# Substitutions in a minibinder against ribonuclease VapC

The target was ribonuclease VapC from Betaproteobacteria: MTAPASIAQSPLYLLDTNIVSHMMKDGLGRAAQRGYELAQTHPQARIVTSIIVQCELLLGLRKYPSARMQQAYAAQMARLLVLPFDTAAAEAYARLRATLERQGTPMGANDLLIAAQALAIGATVVSADAAFARVPGLQVSNWLA

The starting design was a 63-residue minibinder: MKTYYILIVEHEEDGEIYVVPVMYMPPIIAKTPELREEYAEYLKERIKEYGLDVTIRIVEKKR

Here is the predicted structure of the unmutated complex.
Amino acid sequence: MTAPASIAQSPLYLLDTNIVSHMMKDGLGRAAQRGYELAQTHPQARIVTSIIVQCELLLGLRKYPSARMQQAYAAQMARLLVLPFDTAAAEAYARLRATLERQGTPMGANDLLIAAQALAIGATVVSADAAFARVPGLQVSNWLA
Amino acid sequence: MKTYYILIVEHEEDGEIYVVPVMYMPPIIAKTPELREEYAEYLKERIKEYGLDVTIRIVEKKR
């Protein structure tokens, strides 16, 4: 099947928790700079995050309260599109988890959800966590490297 | 020499101004002064949904 040549797919980058938290700590730091450079060179690229990442950030704020980090969280989450975990992500999750269990290569529960979501929407995962490299068919970029 | 813009997000409490988040303005939105101001206002309203009333300054930079 041939896709019409006039339809362009925008590259999609799904930011993992360690990337967003780095941006919260330093909004002009390495991760933010890599995102800015991407937006300059690929202006159609979309940089988003996951509801699962939001869960992890909110948990961190509850465990380690900080008014400064709460303000940084609000600013970063306000500028990012936070994607819901939908049926397509759930189907990708089941396929991925079954594959990883057959291979004996488990992932952390939240990382698995994030990877599945990225697979479902064709996104590159942006993360410093090496675990994502084990996911078949997933593009991974480390903006902290 | 490229021009870029940053957003300085300020929260005022008890007469003191706190500058916590600094961030890049997305380059596609930064093309005109009107778009830059629209984005800053949009971001201010989005941050308000998280319970914070802020002001946002746009600062032009060169590199």

All structures and changes in binding were predicted by computer, and none was measured in the laboratory.

## Round 1: Y24H/L43S/R63M

Binder strand residue Y24 lay against target L28, A32, Q33 and Y36. L43, in the binder's second helix, met target A78 and R79, while its terminal R63 touched target Y36 and hydrogen-bonded to Q40. Following these substitutions, predicted binding was far weaker, so the starting design remained the template. The variant could not be placed reliably, perhaps because three contacting side chains changed together.

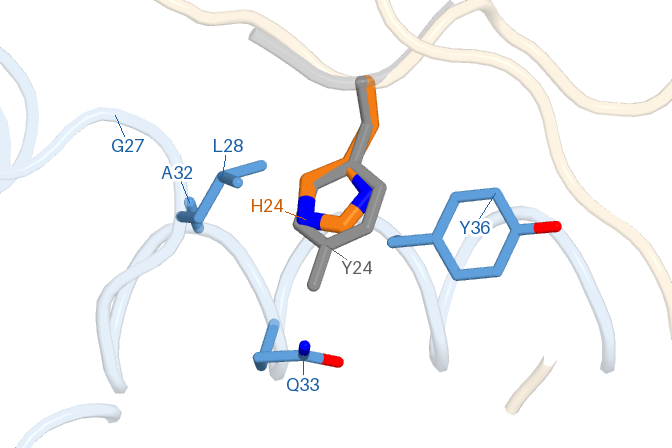
Y24H is shown beside target L28, A32, Q33 and Y36, with the old side chain gray, the new one orange and target residues blue. In every panel, a dashed line is a polar contact in that particular model; a bond that most other predictions lack is treated as absent in the text.

## Round 2: Y4Q/I6V/L52F

On the binder's first strand, Y4 touched target Y36 and I6 touched target L28; its loop residue L52 met target Q71. Compared with the template, the variant's computed binding was worse. Q4 and V6 kept their partners, and F52 added target Q70 and A74, so the contacts did not explain the decline.

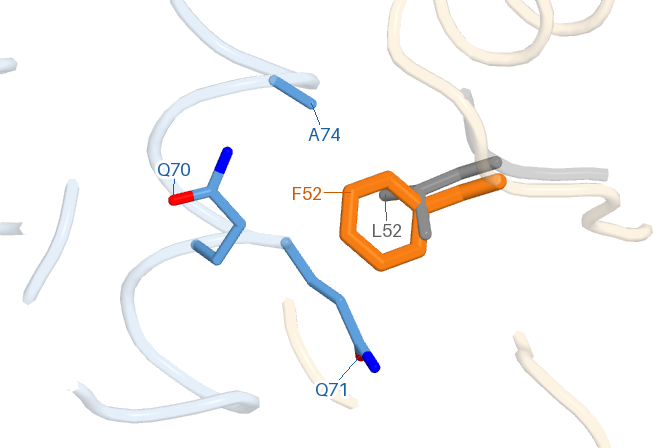
L52F is shown with target Q70, Q71 and A74.

## Round 3: Y24L/M25V/R46E

Binder Y24 covered the target patch from L28 to Y36, which neighbouring M25 only grazed, and binder R46 hydrogen-bonded to the backbone of target A78. Thus altered, the binder was predicted to engage far less readily. No dependable binding mode emerged. Loss of the tyrosine, shared with round 1, was a plausible cause, as was the charge reversal at 46.

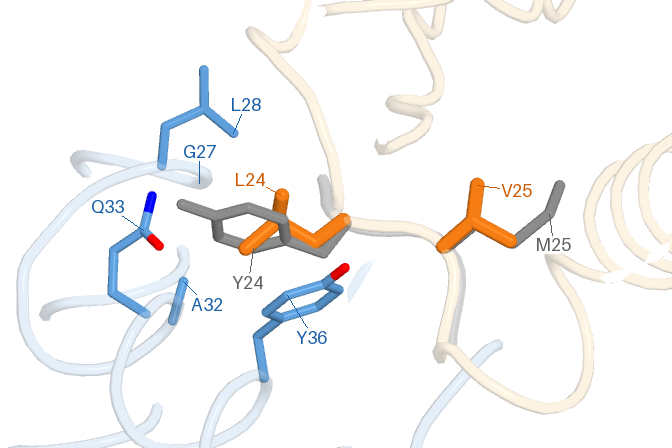
Y24L/M25V is shown near target L28, A32, Q33 and Y36.

## Round 4: Y24F/I28K/R57K

Binder Y24 was again the main contact residue changed: I28 merely brushed target P43, and R57 had no lasting target partner. The substitutions appeared to raise predicted affinity, and the variant became the template.

F24 kept all of the tyrosine's partners, while the lysines stayed peripheral. Binder I47 gained target A78, and V20 and P21 lost target R68 and A72, respectively. The ring at 24 apparently sufficed, and dropping its hydroxyl may have made burial easier, although that substitution was not tested alone.

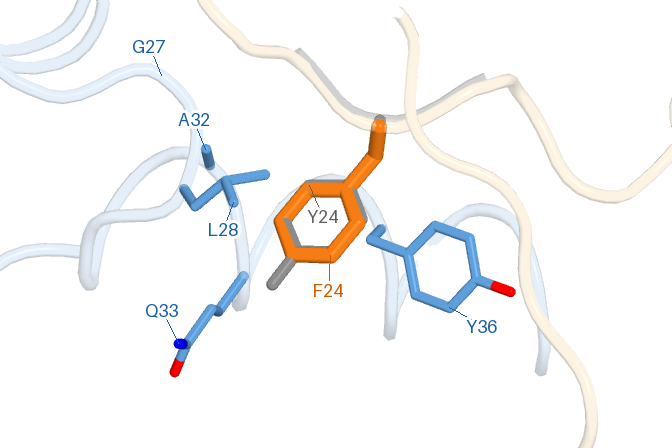
Y24F is shown against target L28, A32, Q33 and Y36.

## Round 5: H11L/M23I/F24Q

Binder H11 grazed target Q71, M23 rested on target A75 and R79, and F24 covered the target's L28–Y36 patch. After these changes, the binder was expected to hold far less tightly. Its position became uncertain, plausibly because flexible, polar glutamine could not replace a flat aromatic face.

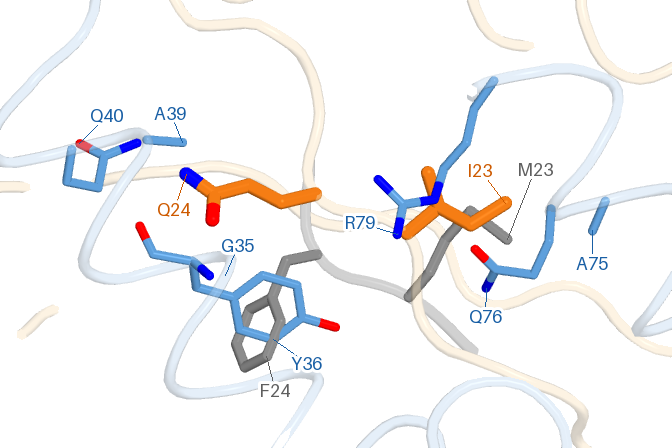
M23I/F24Q is shown with target Y36, Q40, A75 and R79.

## Round 6: Y39E/I47H/Y50T

Along the binder's second helix, Y39 skimmed target R79, I47 met target A75 and A78, and Y50 spanned target Y73, A74, M77 and A78. Set against the template, modelled binding was far worse. E39 made no stable contact, H47 shifted to target A74 and A75, and T50 scarcely reached A74. New hydrogen bonds elsewhere apparently could not offset the thinner hydrophobic cover on this target helix.

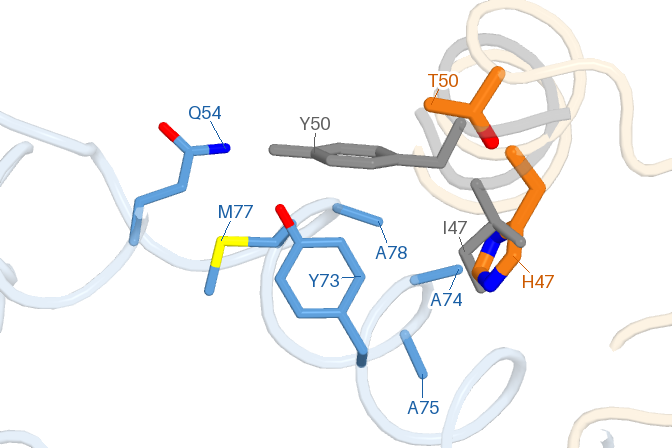
I47H/Y50T is shown along target Y73, A74, A75, M77 and A78.

## Round 7: V22H/M23L/Y50V

Binder V22 touched target L28, M23 met target A75 and R79, and Y50 lay along the target's Y73–A78 stretch. The resulting binder was predicted to associate much less readily. H22 still reached target L28, but L23 kept only target R79, and V50 only target A74. Valine was probably too short to stand in for tyrosine.

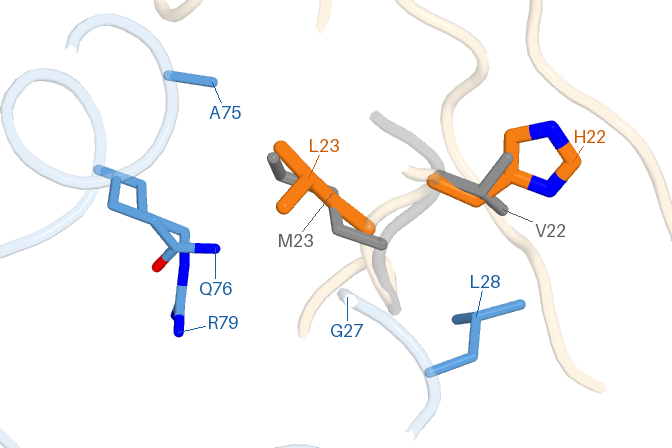
V22H/M23L is shown beside target L28, A75 and R79.

## Round 8: H11Q/I47F/Y50E

Binder H11 lightly touched target Q71, while I47 and Y50 shared the target helix around A74, A75 and A78. This combination seemed to leave computed affinity far lower. Q11 gained a hydrogen bond to target Q71 and F47 met target A74 and A75, but E50 retained only A74. A carboxylate was likely a poor match for this largely nonpolar surface.

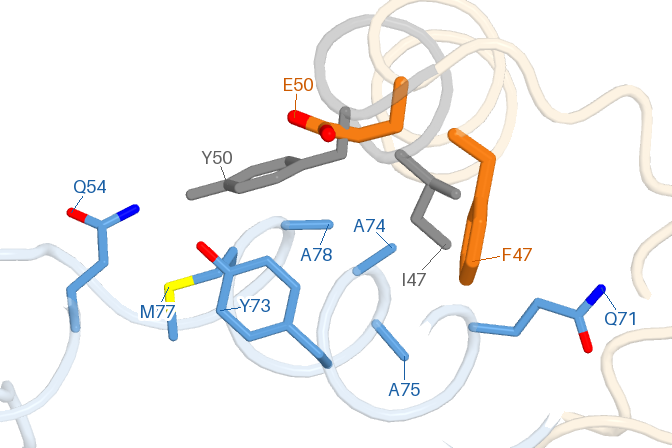
I47F/Y50E is shown with target Y73, A74, A75, M77 and A78.

## Round 9: M23P/K28G/I47F

Binder M23 contacted target A75 and R79, K28 brushed target P43, and I47 sat on target A75 and A78. Following the substitutions, predicted binding weakened greatly, and no reliable complex was obtained. Proline lacks the backbone NH used in strand pairing, and glycine tends to loosen helices, so the binder's own fold may have suffered.

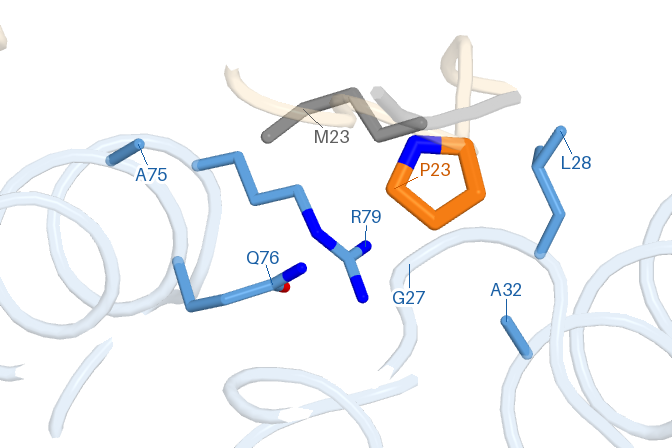
M23P, laid onto the earlier design's pose, is shown near target L28, A75 and R79.

## Round 10: L7Y/P21Q/I47L

Binder L7 had no persistent target contact, strand residue P21 touched target A75, and I47 met target A75 and A78. The variant's predicted binding was judged better, and it became the template.

Q21 kept target A75 and added hydrogen bonds to the backbone of target M24 and G27, which proline could not donate. L47 extended to target A74, and R46 gained a bond to target M77's backbone, although Y50 lost target A78. Y7 stayed out of the interface. The polar links offered a likely explanation, but the substitutions' effects could not be separated.

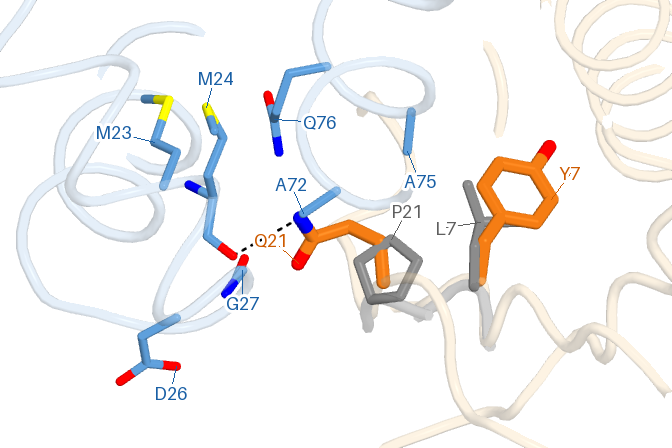
L7Y/P21Q is shown with target M23, M24, G27, A75 and Q76.

## Round 11: V9I/H11K/M23L

Binder V9 lacked a steady target partner, H11 grazed target Q71, and M23 met target A75 and R79. With these replaced, the binder was predicted to bind about as before, and the template stood. I9 and K11 made no lasting contacts, and L23 kept only target R79. Leucine thus seemed tolerable, pointing to V22H or Y50V for the loss in round 7.

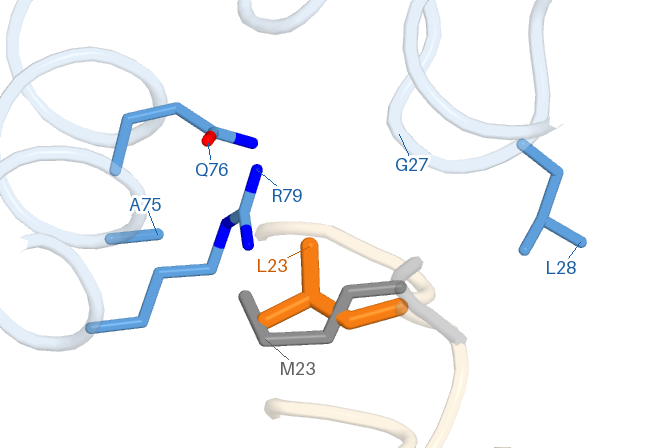
M23L is shown beside target A75, Q76 and R79.

## Round 12: Y4F/Y39T/R63E

Binder Y4 leaned on target Y36, which R63 by now only brushed, and binder Y39 skimmed target R79. Modelled affinity appeared to fall steeply. F4 kept its partner, while T39 and E63 had none. Such small contact losses hardly explained the drop, though the charge reversal or altered packing within the binder may have contributed.

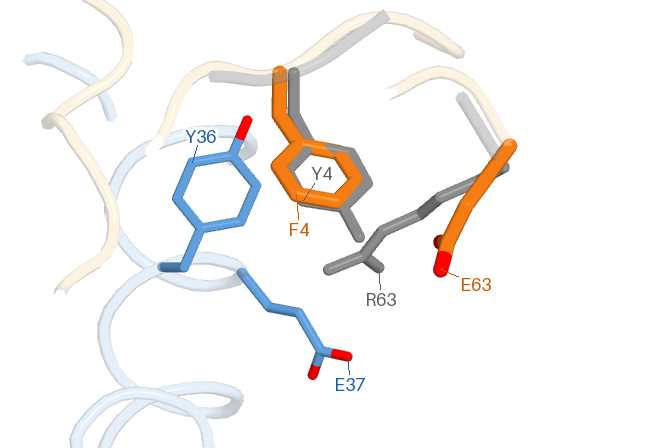
Y4F/R63E is shown near target Y36 and E37.

## Round 13: K2R/V22L/R63M

Binder K2 had no regular target contact, V22 rested on target L28, and R63 grazed target Y36. After the changes, the binder was expected to bind far less tightly. R2 brushed target Y36 and Q40, and M63 settled against Y36, but L22 exchanged target L28 for A75 and R79. That switch suggested an unfavorable repositioning of the strand.

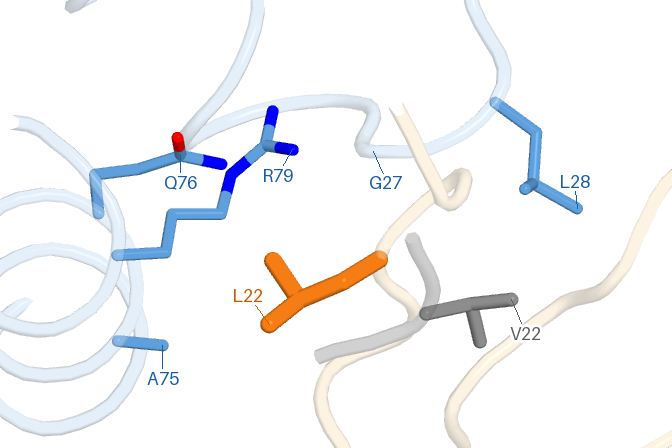
V22L is shown with target L28, A75 and R79.

## Round 14: V22I/F24Q/L47I

Binder V22 touched target L28, F24 covered the target's L28–Y36 patch, and L47 met target A74, A75 and A78. Relative to the template, computed binding was far worse. As in round 5, a variant carrying Q24 found no convincing placement, which again implicated the missing ring.

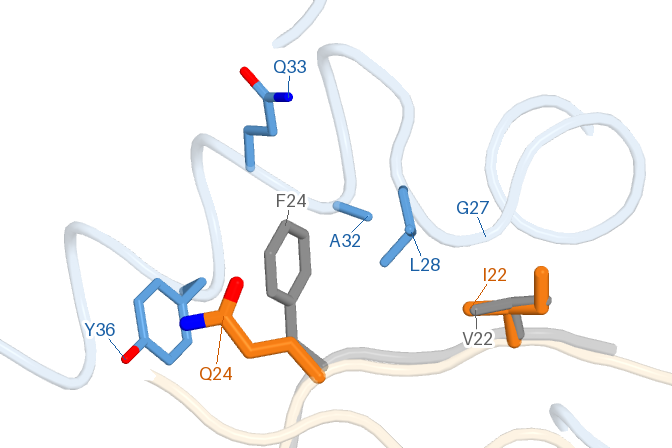
V22I/F24Q, laid onto the earlier design's pose, is shown against target L28, A32, Q33 and Y36.

## Round 15: I17T/V22I/M23L

On the binder's second strand, I17 had no stable target contact, V22 met target L28, and M23 met target A75 and R79. So modified, the binder was predicted to bind more readily and became the template.

T17 remained uninvolved, I22 kept target L28, and L23 kept target R79. Binder Q21 lost its bond to target G27 but gained bonds to target Q76 and the backbone of target M23, and touched target A72. The substitutions may have seated Q21 better. Since M23L had accompanied no gain in round 11, V22I or I17T probably contributed.

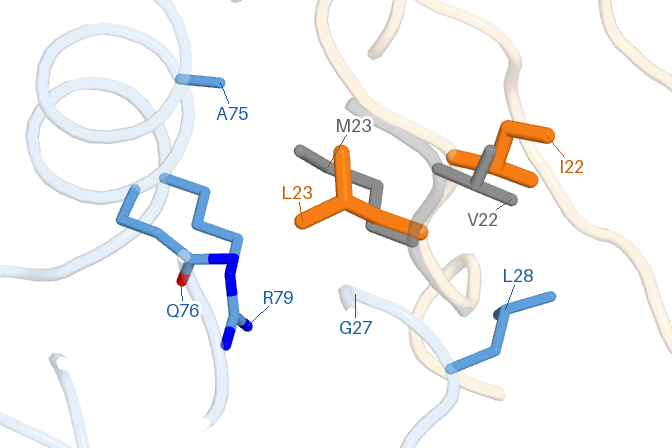
V22I/M23L is shown with target L28, A75, Q76 and R79.

## Round 16: M25F/L52T/R63A

Binder M25 grazed target Y36, L52 lay against target Q71, and R63 skimmed target Q33, Y36 and Q40. These substitutions seemed to leave predicted affinity lower. F25 still only grazed its partner, while T52 and A63 lost theirs, suggesting that these peripheral contacts had some value.

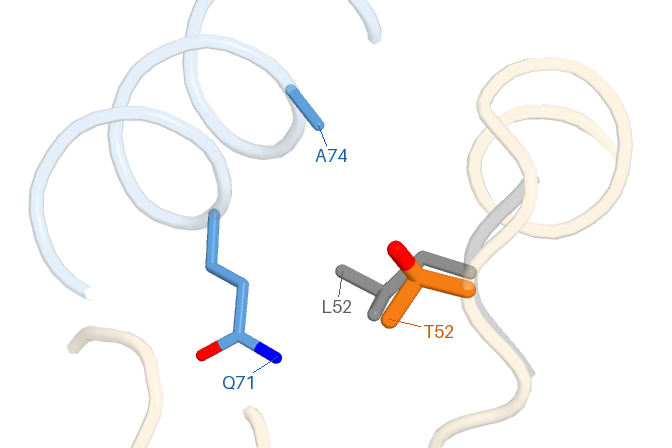
L52T is shown beside target Q71 and A74.

## Round 17: I22V/L43W/Y50F

Binder I22 touched target L28, L43 met target A78 and R79, and Y50 covered target Y73, A74 and M77. Following their replacement, modelled binding was much weaker. V22 and W43 kept the same partners, F50 traded target Y73 for A78, and binder L23 lost target R79. The tryptophan's bulk or the missing hydroxyl may have shifted the helix; keeping a ring at 50 was not enough in this combination.

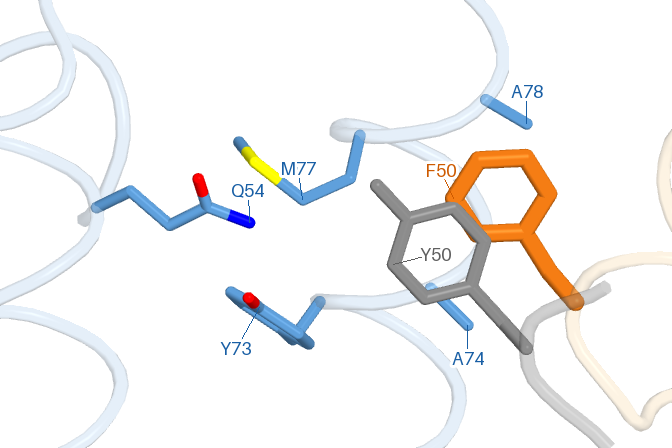
Y50F is shown with target Q54, Y73, A74, M77 and A78.

## Round 18: Q21L/F24I/P27I

Binder Q21 hydrogen-bonded to target M23, M24 and Q76, F24 covered the target's L28–Y36 patch, and P27, in the first helix, met target Y36, A39 and Q40. Against the template, predicted binding was judged far worse. No trustworthy arrangement remained, plausibly because both the hydrogen-bonding amide and the aromatic ring were gone.

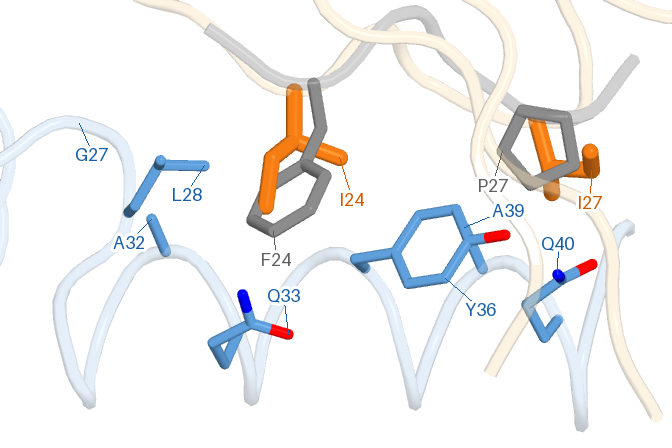
F24I/P27I is shown near target L28, Q33, Y36, A39 and Q40.

## The final design

The best design came from round 15 and carried L7Y/I17T/P21Q/V22I/M23L/Y24F/I28K/I47L/R57K. Its predicted binding was far better than the starting design's, and its interface was modelled with confidence.

Its sequence was: MKTYYIYIVEHEEDGETYVVQILFMPPKIAKTPELREEYAEYLKERLKEYGLDVTIKIVEKKR

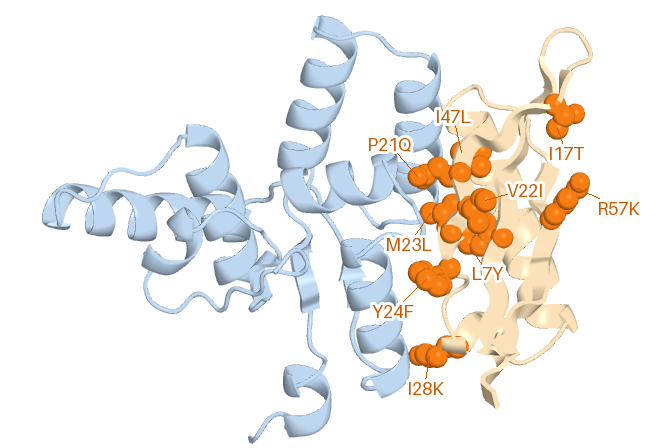
The final complex is shown with the target pale blue, the binder pale orange and side chains that differ from the start as orange spheres.

## What the predictions favored

On the binder's second strand, the predictions favored phenylalanine or tyrosine at 24, lying across target L28, A32, Q33 and Y36. They also favored glutamine at 21, bonding to target Q76 and the backbone of target M23 and M24. Between these, binder I22 and L23 supplied nonpolar contact with target L28 and R79, respectively, while binder Y4 and P27 rested on target Y36.

Against the target's alanine-rich helix, the preferred binder offered leucines at 43 and 47, tyrosine at 50, and arginine at 46 to bond with the backbone of target M77 and A78. Binder L52 continued this surface to target Q71.

The predictions argued against histidine, glutamine or aliphatic residues at 24, replacement of Y50, rings at 47, and proline at 23. Every variant lacking R63 also fared worse, despite its light contacts in later templates. Because substitutions always came in groups, each of these preferences remained an inference.